The target is HipA, a serine/threonine-protein kinase from Chitinophaga, and the sequence used here may cover only one of its domains. The site is made mainly of helices and loops, with a short piece of strand.

Target sequence: MYTSGNVYYNRQLAGVIAATTNGYTFTYDAAYLRHPQALPVSLTLPLTEGAYFSQQLFPFFDGLIPEGWLLDIAAKRWGLKTYDRFALLLHTCQDAIGAVSIIPHSSMS

The binder is an antibody Fv, and its starting sequence is: VH: QVQLQESGAEVMKPGASVKISCKATGYVFELSPIEWVKQRPGHGLEWIGEIRPEDGETYYNEKFKGKATFTADTSSNTAYMQLSSLTSEDSAVYYCARISFNADHWGQGTTLTVSS VL: DIELTQSPATLSVTPGDSVSLSCRASQSVDSLLHWYQQKSHESPRLLIKYATKLMSGIPSRFSGSGSGTDFTLSINSVETEDFGMYFCQQESEEYSTFGGGTKLEIK

Predicted complex (target, then binder):
Amino acid sequence: MYTSGNVYYNRQLAGVIAATTNGYTFTYDAAYLRHPQALPVSLTLPLTEGAYFSQQLFPFFDGLIPEGWLLDIAAKRWGLKTYDRFALLLHTCQDAIGAVSIIPHSSMS
Amino acid sequence: QVQLQESGAEVMKPGASVKISCKATGYVFELSPIEWVKQRPGHGLEWIGEIRPEDGETYYNEKFKGKATFTADTSSNTAYMQLSSLTSEDSAVYYCARISFNADHWGQGTTLTVSS
Amino acid sequence: DIELTQSPATLSVTPGDSVSLSCRASQSVDSLLHWYQQKSHESPRLLIKYATKLMSGIPSRFSGSGSGTDFTLSINSVETEDFGMYFCQQESEEYSTFGGGTKLEIK
Repeated sequence: MYTSGNVYYNRQLAGVIAATTNGYTFTYDAAYLRHPQALPVSLTLPLTEGAYFSQQLFPFFDGLIPEGWLLDIAAKRWGLKTYDRFALLLHTCQDAIGAVSIIPHSSMS
Repeated sequence: QVQLQESGAEVMKPGASVKISCKATGYVFELSPIEWVKQRPGHGLEWIGEIRPEDGETYYNEKFKGKATFTADTSSNTAYMQLSSLTSEDSAVYYCARISFNADHWGQGTTLTVSS
Repeated sequence: DIELTQSPATLSVTPGDSVSLSCRASQSVDSLLHWYQQKSHESPRLLIKYATKLMSGIPSRFSGSGSGTDFTLSINSVETEDFGMYFCQQESEEYSTFGGGTKLEIK
């Protein structure tokens, strides 16, 4: 079971997306924030210290998930429900989509 | 940097069985299917099937049912294909591949020679 | 079973020519048709996924078109590195099959 993912922007670790009992958090990596050339992963998620919180999966991350008939293919191939957006994100976005990739981080404890 | 490393070339006798391995690095292995492809000289590419390592679900080309068996070991990030009852028609290069919506990665190929 | 027929079997061209490779399915595969390149002694490489999606790192001179049963891979201004085998693949249902291939060779 994976409840978080390391978010890479242009092959640099930018932050962590995580599911919680009440929603989702996104937190920029501290070292990433210190890099003078750092870019936000999305204009909707400006560079800042501390965590973003949302009850729904952040639109930027939800937008990385395949759409339409591609969503049905993804769900079938990975054995997932089409409404399980975070699982779809972690299963389908390990390879870069533009500048962004997400590598699941295990938290099975 | 995703890599798929296959086991080395094999020389086998007819009637034997062989197990080819495909070790994955650079991604979360269990969350992405592994496909297997056969290539004989002059015969192009043949899809053998795929395995979903997370739950072990498998899909086989009908031609290879009873010939090929897929397994995956998520603790070692390794997929396996066993070929049984070998004949000279099984002599080929065998590839493992990880093909997603956004990228493809292939093993280097395992050459199997079945000689009598 | 869905059969894929690729034509021509061999295509001889001079670098700089533009070419089209055909893949015809025995029944509709919608847009679930992919194109691969394989150079001598190398593993295959995905060029086009789902009929038209150019994969990252593939030169823009490659493009795909078609849906249903008739599909085309186009190469604008062939370069010397493009010679090799080209295969189409379908993934409808729980099966996948490859076409027989087209060899692109220097004239």

Heavy-chain residues carry the prefix H:, light-chain residues carry L:, and target residues have none. Numbering runs sequentially along each chain, not by an antibody scheme. All structures and statements about binding here come from computation, not from experiment.

In the starting model, CDR-H1 lies against Y2, H91, Q94 and P104, and both it and CDR-H2 meet R77 and W78. CDR-H3 reaches from P66 and A74 to D95, while the light chain covers W69, L70 and I73. Each round mutates the working design, meaning the best one so far, and is compared with it.

Round 1 tries H:E35→Q in CDR-H1, which is predicted to weaken binding. The glutamate forms a salt bridge with R77, whereas glutamine only grazes it, and the backbone hydrogen bond from H:I99 to R77 also disappears. The two side chains are similar in size, so the missing charge is the likely cause.

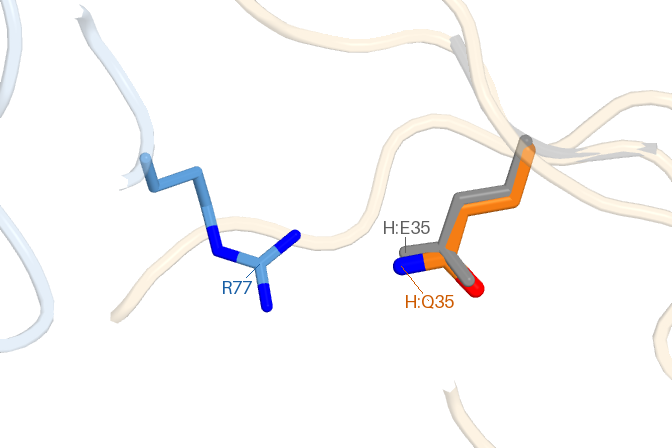
H:E35→Q beside R77, with the old side chain in gray, the new one in orange and target residues in blue. These views use one predicted model apiece and draw its polar contacts as dashes; only those that persist from model to model count as bonds in the text.

In round 2, H:E54→S in CDR-H2 is expected to reduce affinity sharply. Glutamate hydrogen-bonds to H91, but serine, probably too short to reach, makes no lasting contact. A new salt bridge between L:E93 and K76 does not make up the loss.

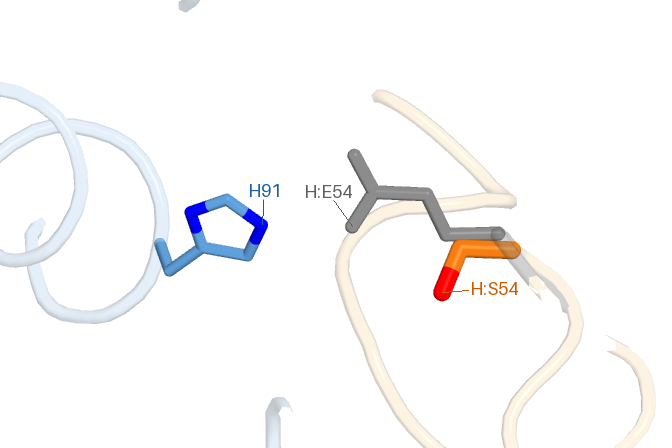
H:E54→S with target residue H91.

Round 3 pairs H:S32→N in CDR-H1 with L:E93→D in CDR-L3, and ranks far lower. Serine skims W78, while asparagine hydrogen-bonds to Q94; either light-chain acid only brushes K76. H:N102 gains a hydrogen bond to the T92 backbone, but H:F101 loses its packing against A74 and W78. That lost packing may outweigh the new bonds, though neither mutation can be singled out.

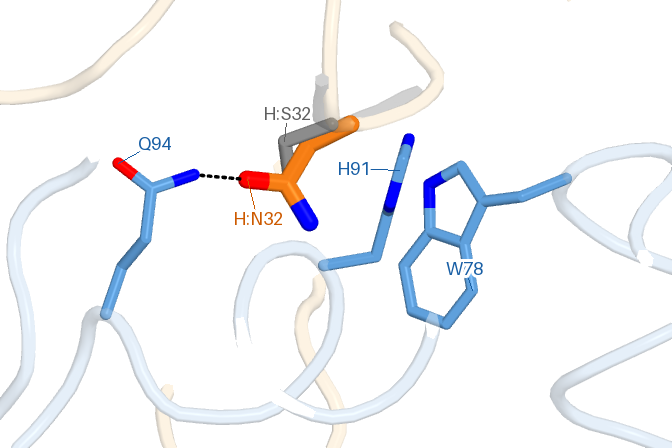
H:S32→N with W78, H91 and Q94.

H:E35→D, in round 4, leaves predicted binding about the same. Aspartate is shorter but keeps the salt bridge to R77. Together with the glutamine result, this suggests that charge matters more here than exact length. The starting sequence remains the working design.

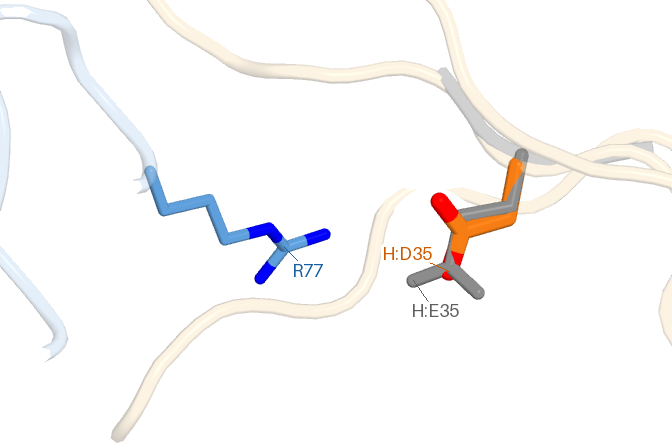
H:E35→D with R77.

Round 5 combines H:S100→T in CDR-H3 with L:E94→G in CDR-L3, and is predicted to strengthen binding. Threonine keeps serine's hydrogen bond to D95 and adds a methyl group, while glycine gives up a marginal contact with K76. H:F101 now rests against I73, which L:L32 releases. The gain cannot be assigned to either mutation, and both enter the working design.

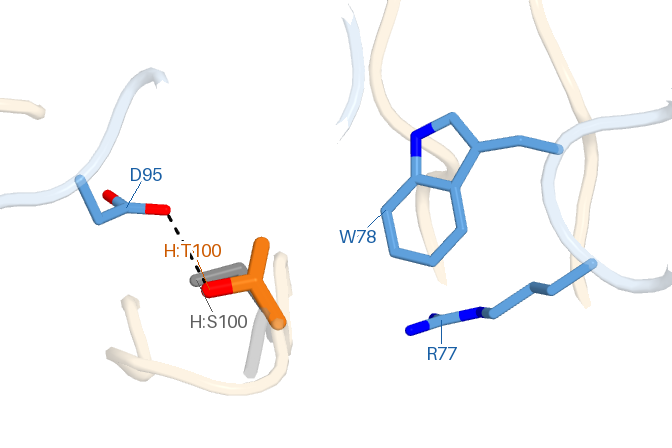
H:S100→T with R77, W78 and D95.

For round 6, the mutations are H:L31→H in CDR-H1 and H:H105→I in CDR-H3, and the pair ranks far lower. Beforehand, the leucine nestles against Y2, H91 and P104, with its backbone hydrogen-bonded to W78, and H:H105 lies at the fringe of D95. The variant has no reliable modelled pose, so its contacts cannot be read. A polar ring may be a poor substitute for leucine among these ring-shaped side chains.

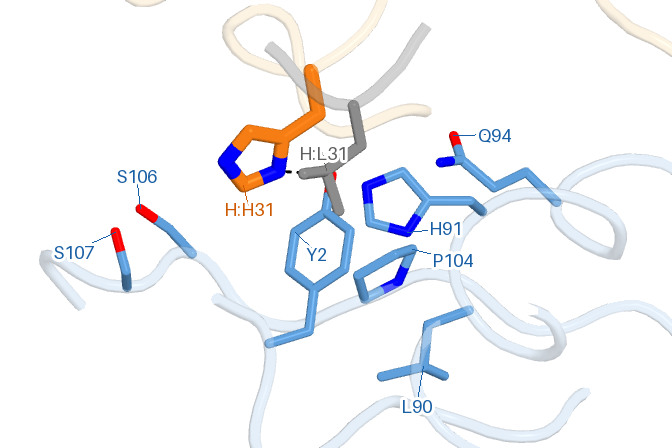
H:L31→H with Y2, L90, H91, Q94, P104, S106 and S107.

Round 7 makes L:Y50→E in CDR-L2, which is expected to reduce affinity. Tyrosine covers W69, L70 and I73. Glutamate still meets the first two but loses I73, as does H:F101. This hydrophobic helix face probably prefers a broad ring to a charge.

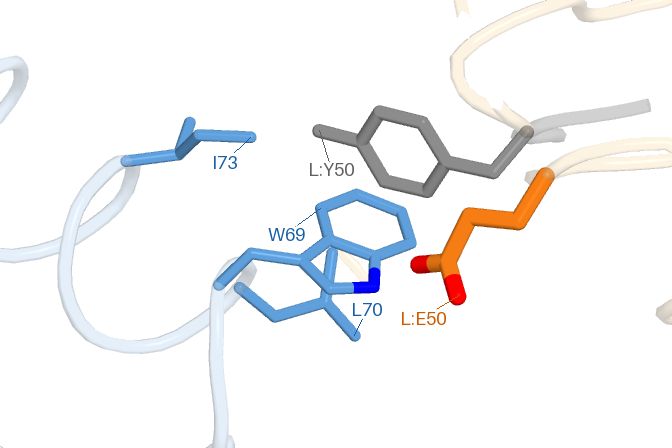
L:Y50→E with W69, L70 and I73.

With H:Y27→I in CDR-H1, round 8 is expected to enhance affinity. Tyrosine is by now only lightly in touch with Q94, and isoleucine is no different. The changes lie elsewhere: H:S32 gains a hydrogen bond to Q94, and H:E54 settles against H91. The benefit may therefore be indirect, through the way the loop sits. The mutation joins the working design.

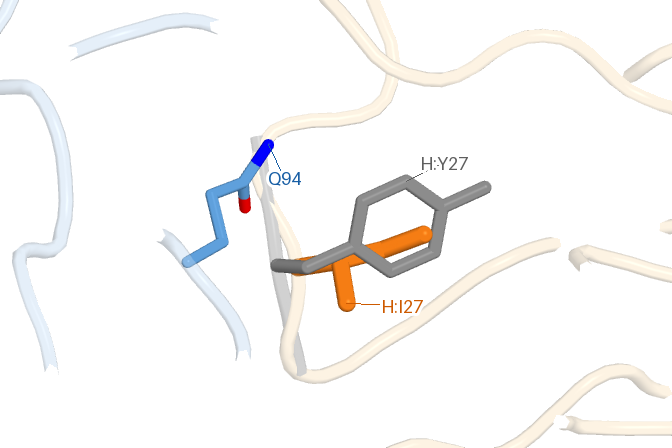
H:Y27→I with Q94.

Round 9 introduces H:L31→F along with H:N102→F in CDR-H3, and predicted binding is much weaker. Phenylalanine at H:31 keeps leucine's contacts and adds L90. At H:102, the ring leans on I97, where asparagine only skirts T92 and D95 to I97. H:S32 loses its bond to Q94. The extra bulk may shift the loops, but the contacts do not readily explain so large a drop.

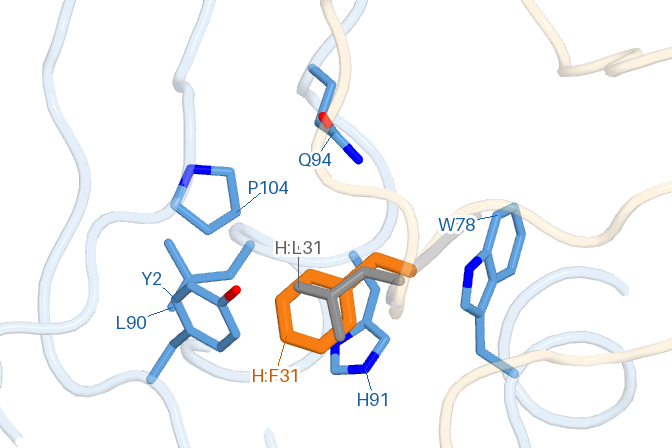
H:L31→F with Y2, W78, L90, H91, Q94 and P104.

In round 10, H:P33→N in CDR-H1 and H:R52→N in CDR-H2 together rank far lower. Proline lies against R77 and W78, and its replacement keeps only R77. Arginine hydrogen-bonds to the K76 and R77 backbone and rests on W78, while asparagine hardly reaches the target. The links from H:L31 to W78, H:S32 to Q94 and H:E35 to R77 also go, although L:E93 pairs with K76. The disruption seems to spread well beyond the mutated positions.

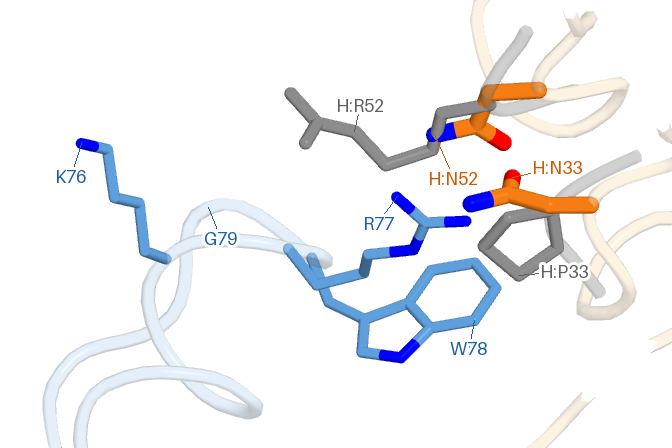
H:R52→N and H:P33→N with K76, R77, W78 and G79.

Round 11 tests H:P33→T with L:Y50→R, a combination predicted to weaken binding greatly. No dependable pose emerges. The mutations remove the proline beside R77 and W78 and the tyrosine over W69, L70 and I73. Arginine may suit that hydrophobic face poorly, as glutamate appears to, but either change could be responsible.

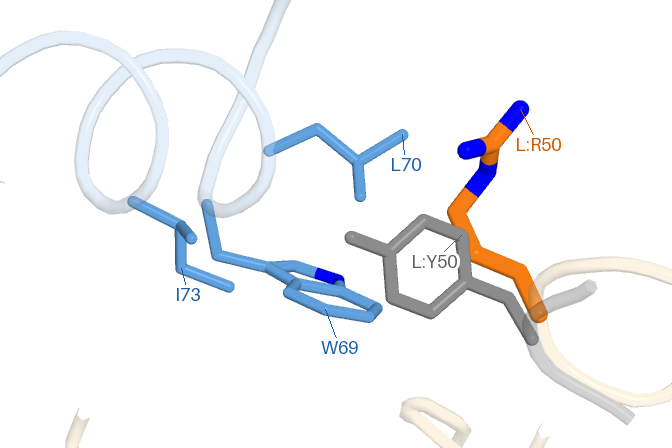
L:Y50→R with W69, L70 and I73.

H:R98→Y in CDR-H3, the mutation in round 12, ranks lower. Arginine forms a salt bridge with D95, whereas tyrosine only brushes Q94 and D95. H:H105 now lies against D95, but that contact apparently cannot replace the charge pair.

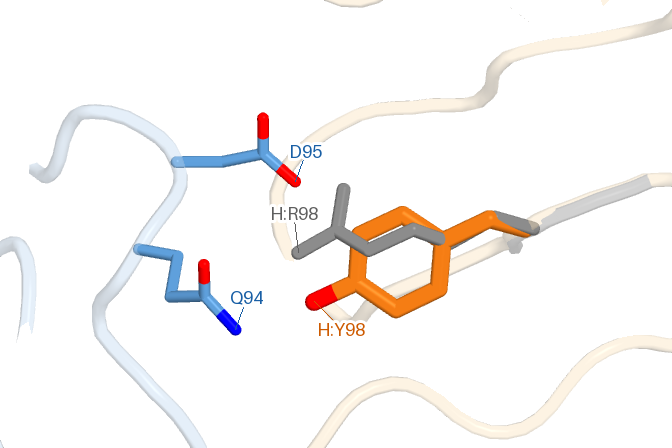
H:R98→Y with Q94 and D95.

Round 13 tries H:E35→R, and the expected affinity falls steeply. The salt bridge partner of R77 becomes a larger residue of like charge, and the complex can no longer be modelled with confidence. Repulsion is a plausible cause, consistent with the earlier preference for an acid.

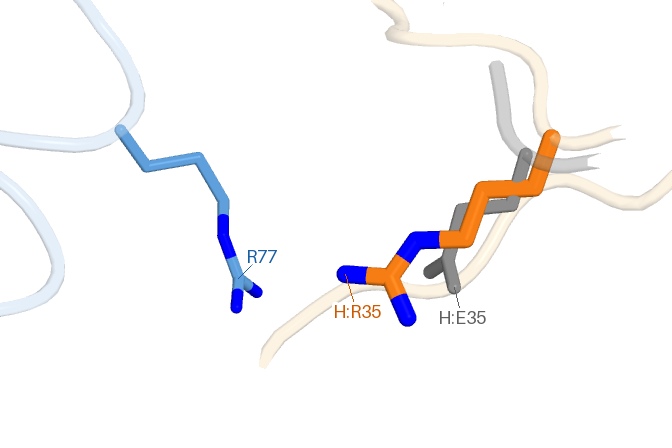
H:E35→R with R77.

In round 14, H:I99→P in CDR-H3 is predicted to weaken binding severely. Isoleucine engages R77 through a backbone hydrogen bond, while proline merely sits against it. Proline has no backbone NH and restricts the shape of a loop, and either feature could account for the lost bond.

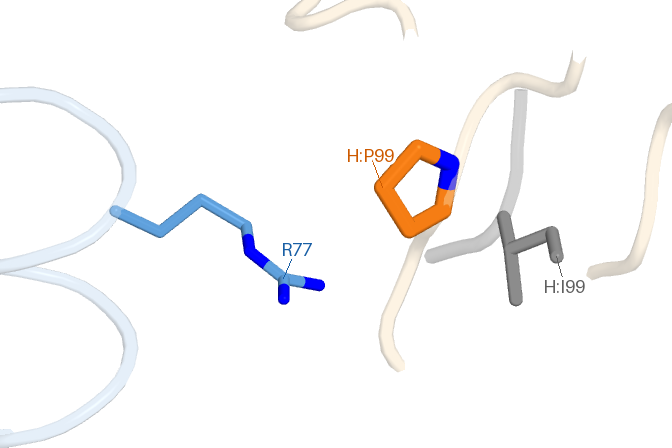
H:I99→P with R77.

Round 15 couples H:E35→Y with H:A103→H in CDR-H3, and ranks far lower. The acid that pairs with R77 is gone, and a ring replaces the small alanine against D95. The variant's pose is too uncertain to interpret. Losing the charge fits the other results at H:35, and crowding at either position may add to it.

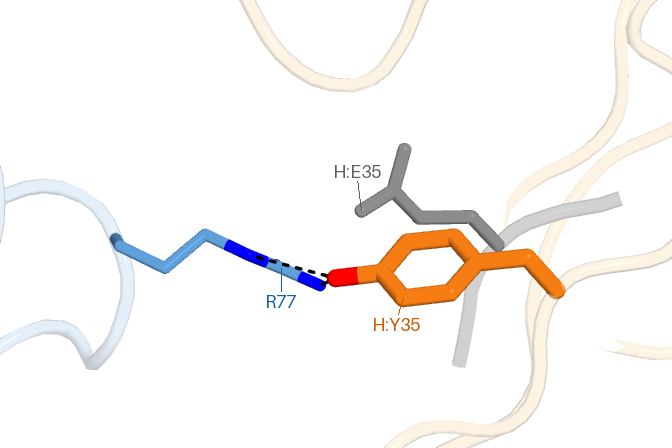
H:E35→Y with R77.

The pair in round 16, H:L31→K and H:I99→W, is expected to reduce affinity greatly. Again there is no trustworthy pose. Lysine brings a charge to leucine's place among Y2, H91 and P104, and tryptophan adds bulk where the backbone bonds to R77. Both could interfere, and their effects cannot be separated.

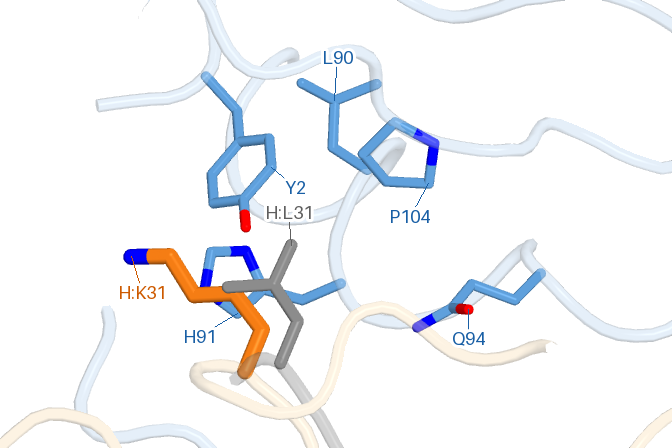
H:L31→K, laid onto the earlier design's pose, with Y2, L90, H91, Q94 and P104.

Round 17 makes H:R52→V alone, and binding is predicted to be much weaker. Valine cannot supply arginine's hydrogen bonds to the K76 and R77 backbone, and it only grazes W78. H:V28 and H:E30 also lose hold of Y2. As with asparagine, a short side chain seems unable to anchor the binder here.

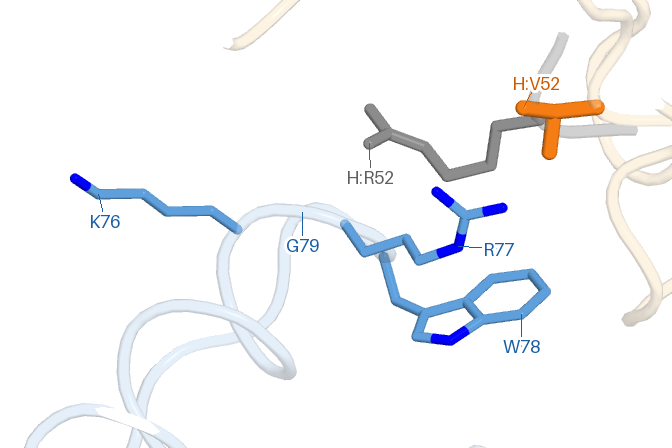
H:R52→V with K76, R77, W78 and G79.

In round 18, H:R98→P with the reversion H:T100→S ranks far lower. Serine keeps the hydrogen bond to D95, but proline forfeits the salt bridge and makes no stable contact. H:V28 and H:S32 lose their bonds to Q94, and H:R52 its bond to K76, despite new contacts from H:F101 and H:N102 to T92 and from L:L32 to I73. Proline is the likelier cause, since earlier designs accommodate serine, but it is not tested alone.

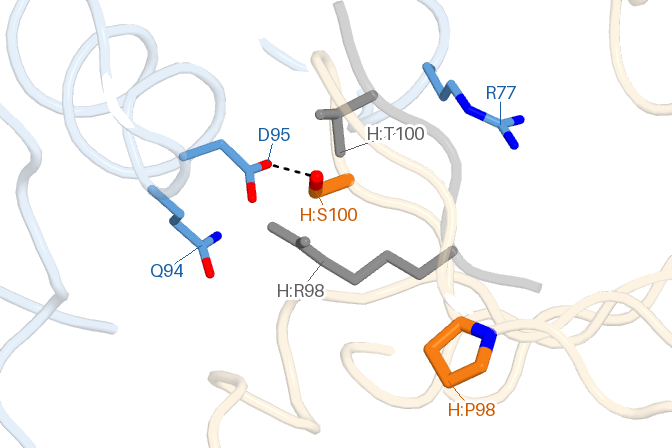
H:T100→S and H:R98→P with R77, Q94 and D95.

The best design overall is the one from round 8, carrying H:Y27→I, H:S100→T and L:E94→G. It ranks higher than the start, and its interface is predicted with confidence.

Final sequence: VH: QVQLQESGAEVMKPGASVKISCKATGIVFELSPIEWVKQRPGHGLEWIGEIRPEDGETYYNEKFKGKATFTADTSSNTAYMQLSSLTSEDSAVYYCARITFNADHWGQGTTLTVSS VL: DIELTQSPATLSVTPGDSVSLSCRASQSVDSLLHWYQQKSHESPRLLIKYATKLMSGIPSRFSGSGSGTDFTLSINSVETEDFGMYFCQQESEGYSTFGGGTKLEIK

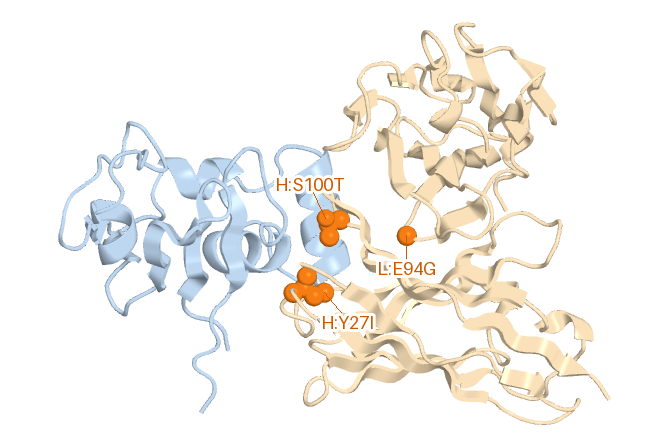
The whole final complex, with the target in pale blue, the binder in pale orange and side chains that differ from the start as orange spheres.

The predictions favor a binder that satisfies the target's charged and polar groups. R77 wants an acid at H:35, either glutamate or aspartate, and also pairs with H:E50 and the H:I99 backbone. The backbone of K76 and R77 is best served by the long arginine at H:52, and H91 by glutamate at H:54. D95 favors arginine at H:98, with a hydroxyl at H:100 alongside.

The models also favor covering the hydrophobic helix face of W69, L70, I73 and A74 with the aromatic rings of L:Y50 and H:F101, and prefer isoleucine to tyrosine at H:27. H:L31 and H:P33 appear worth keeping, though they are only ever changed alongside other mutations. The changes to avoid, on these predictions, are a neutral or positive residue at H:35, short side chains at H:52 or H:54, a charge at L:50, and proline at H:98 or H:99.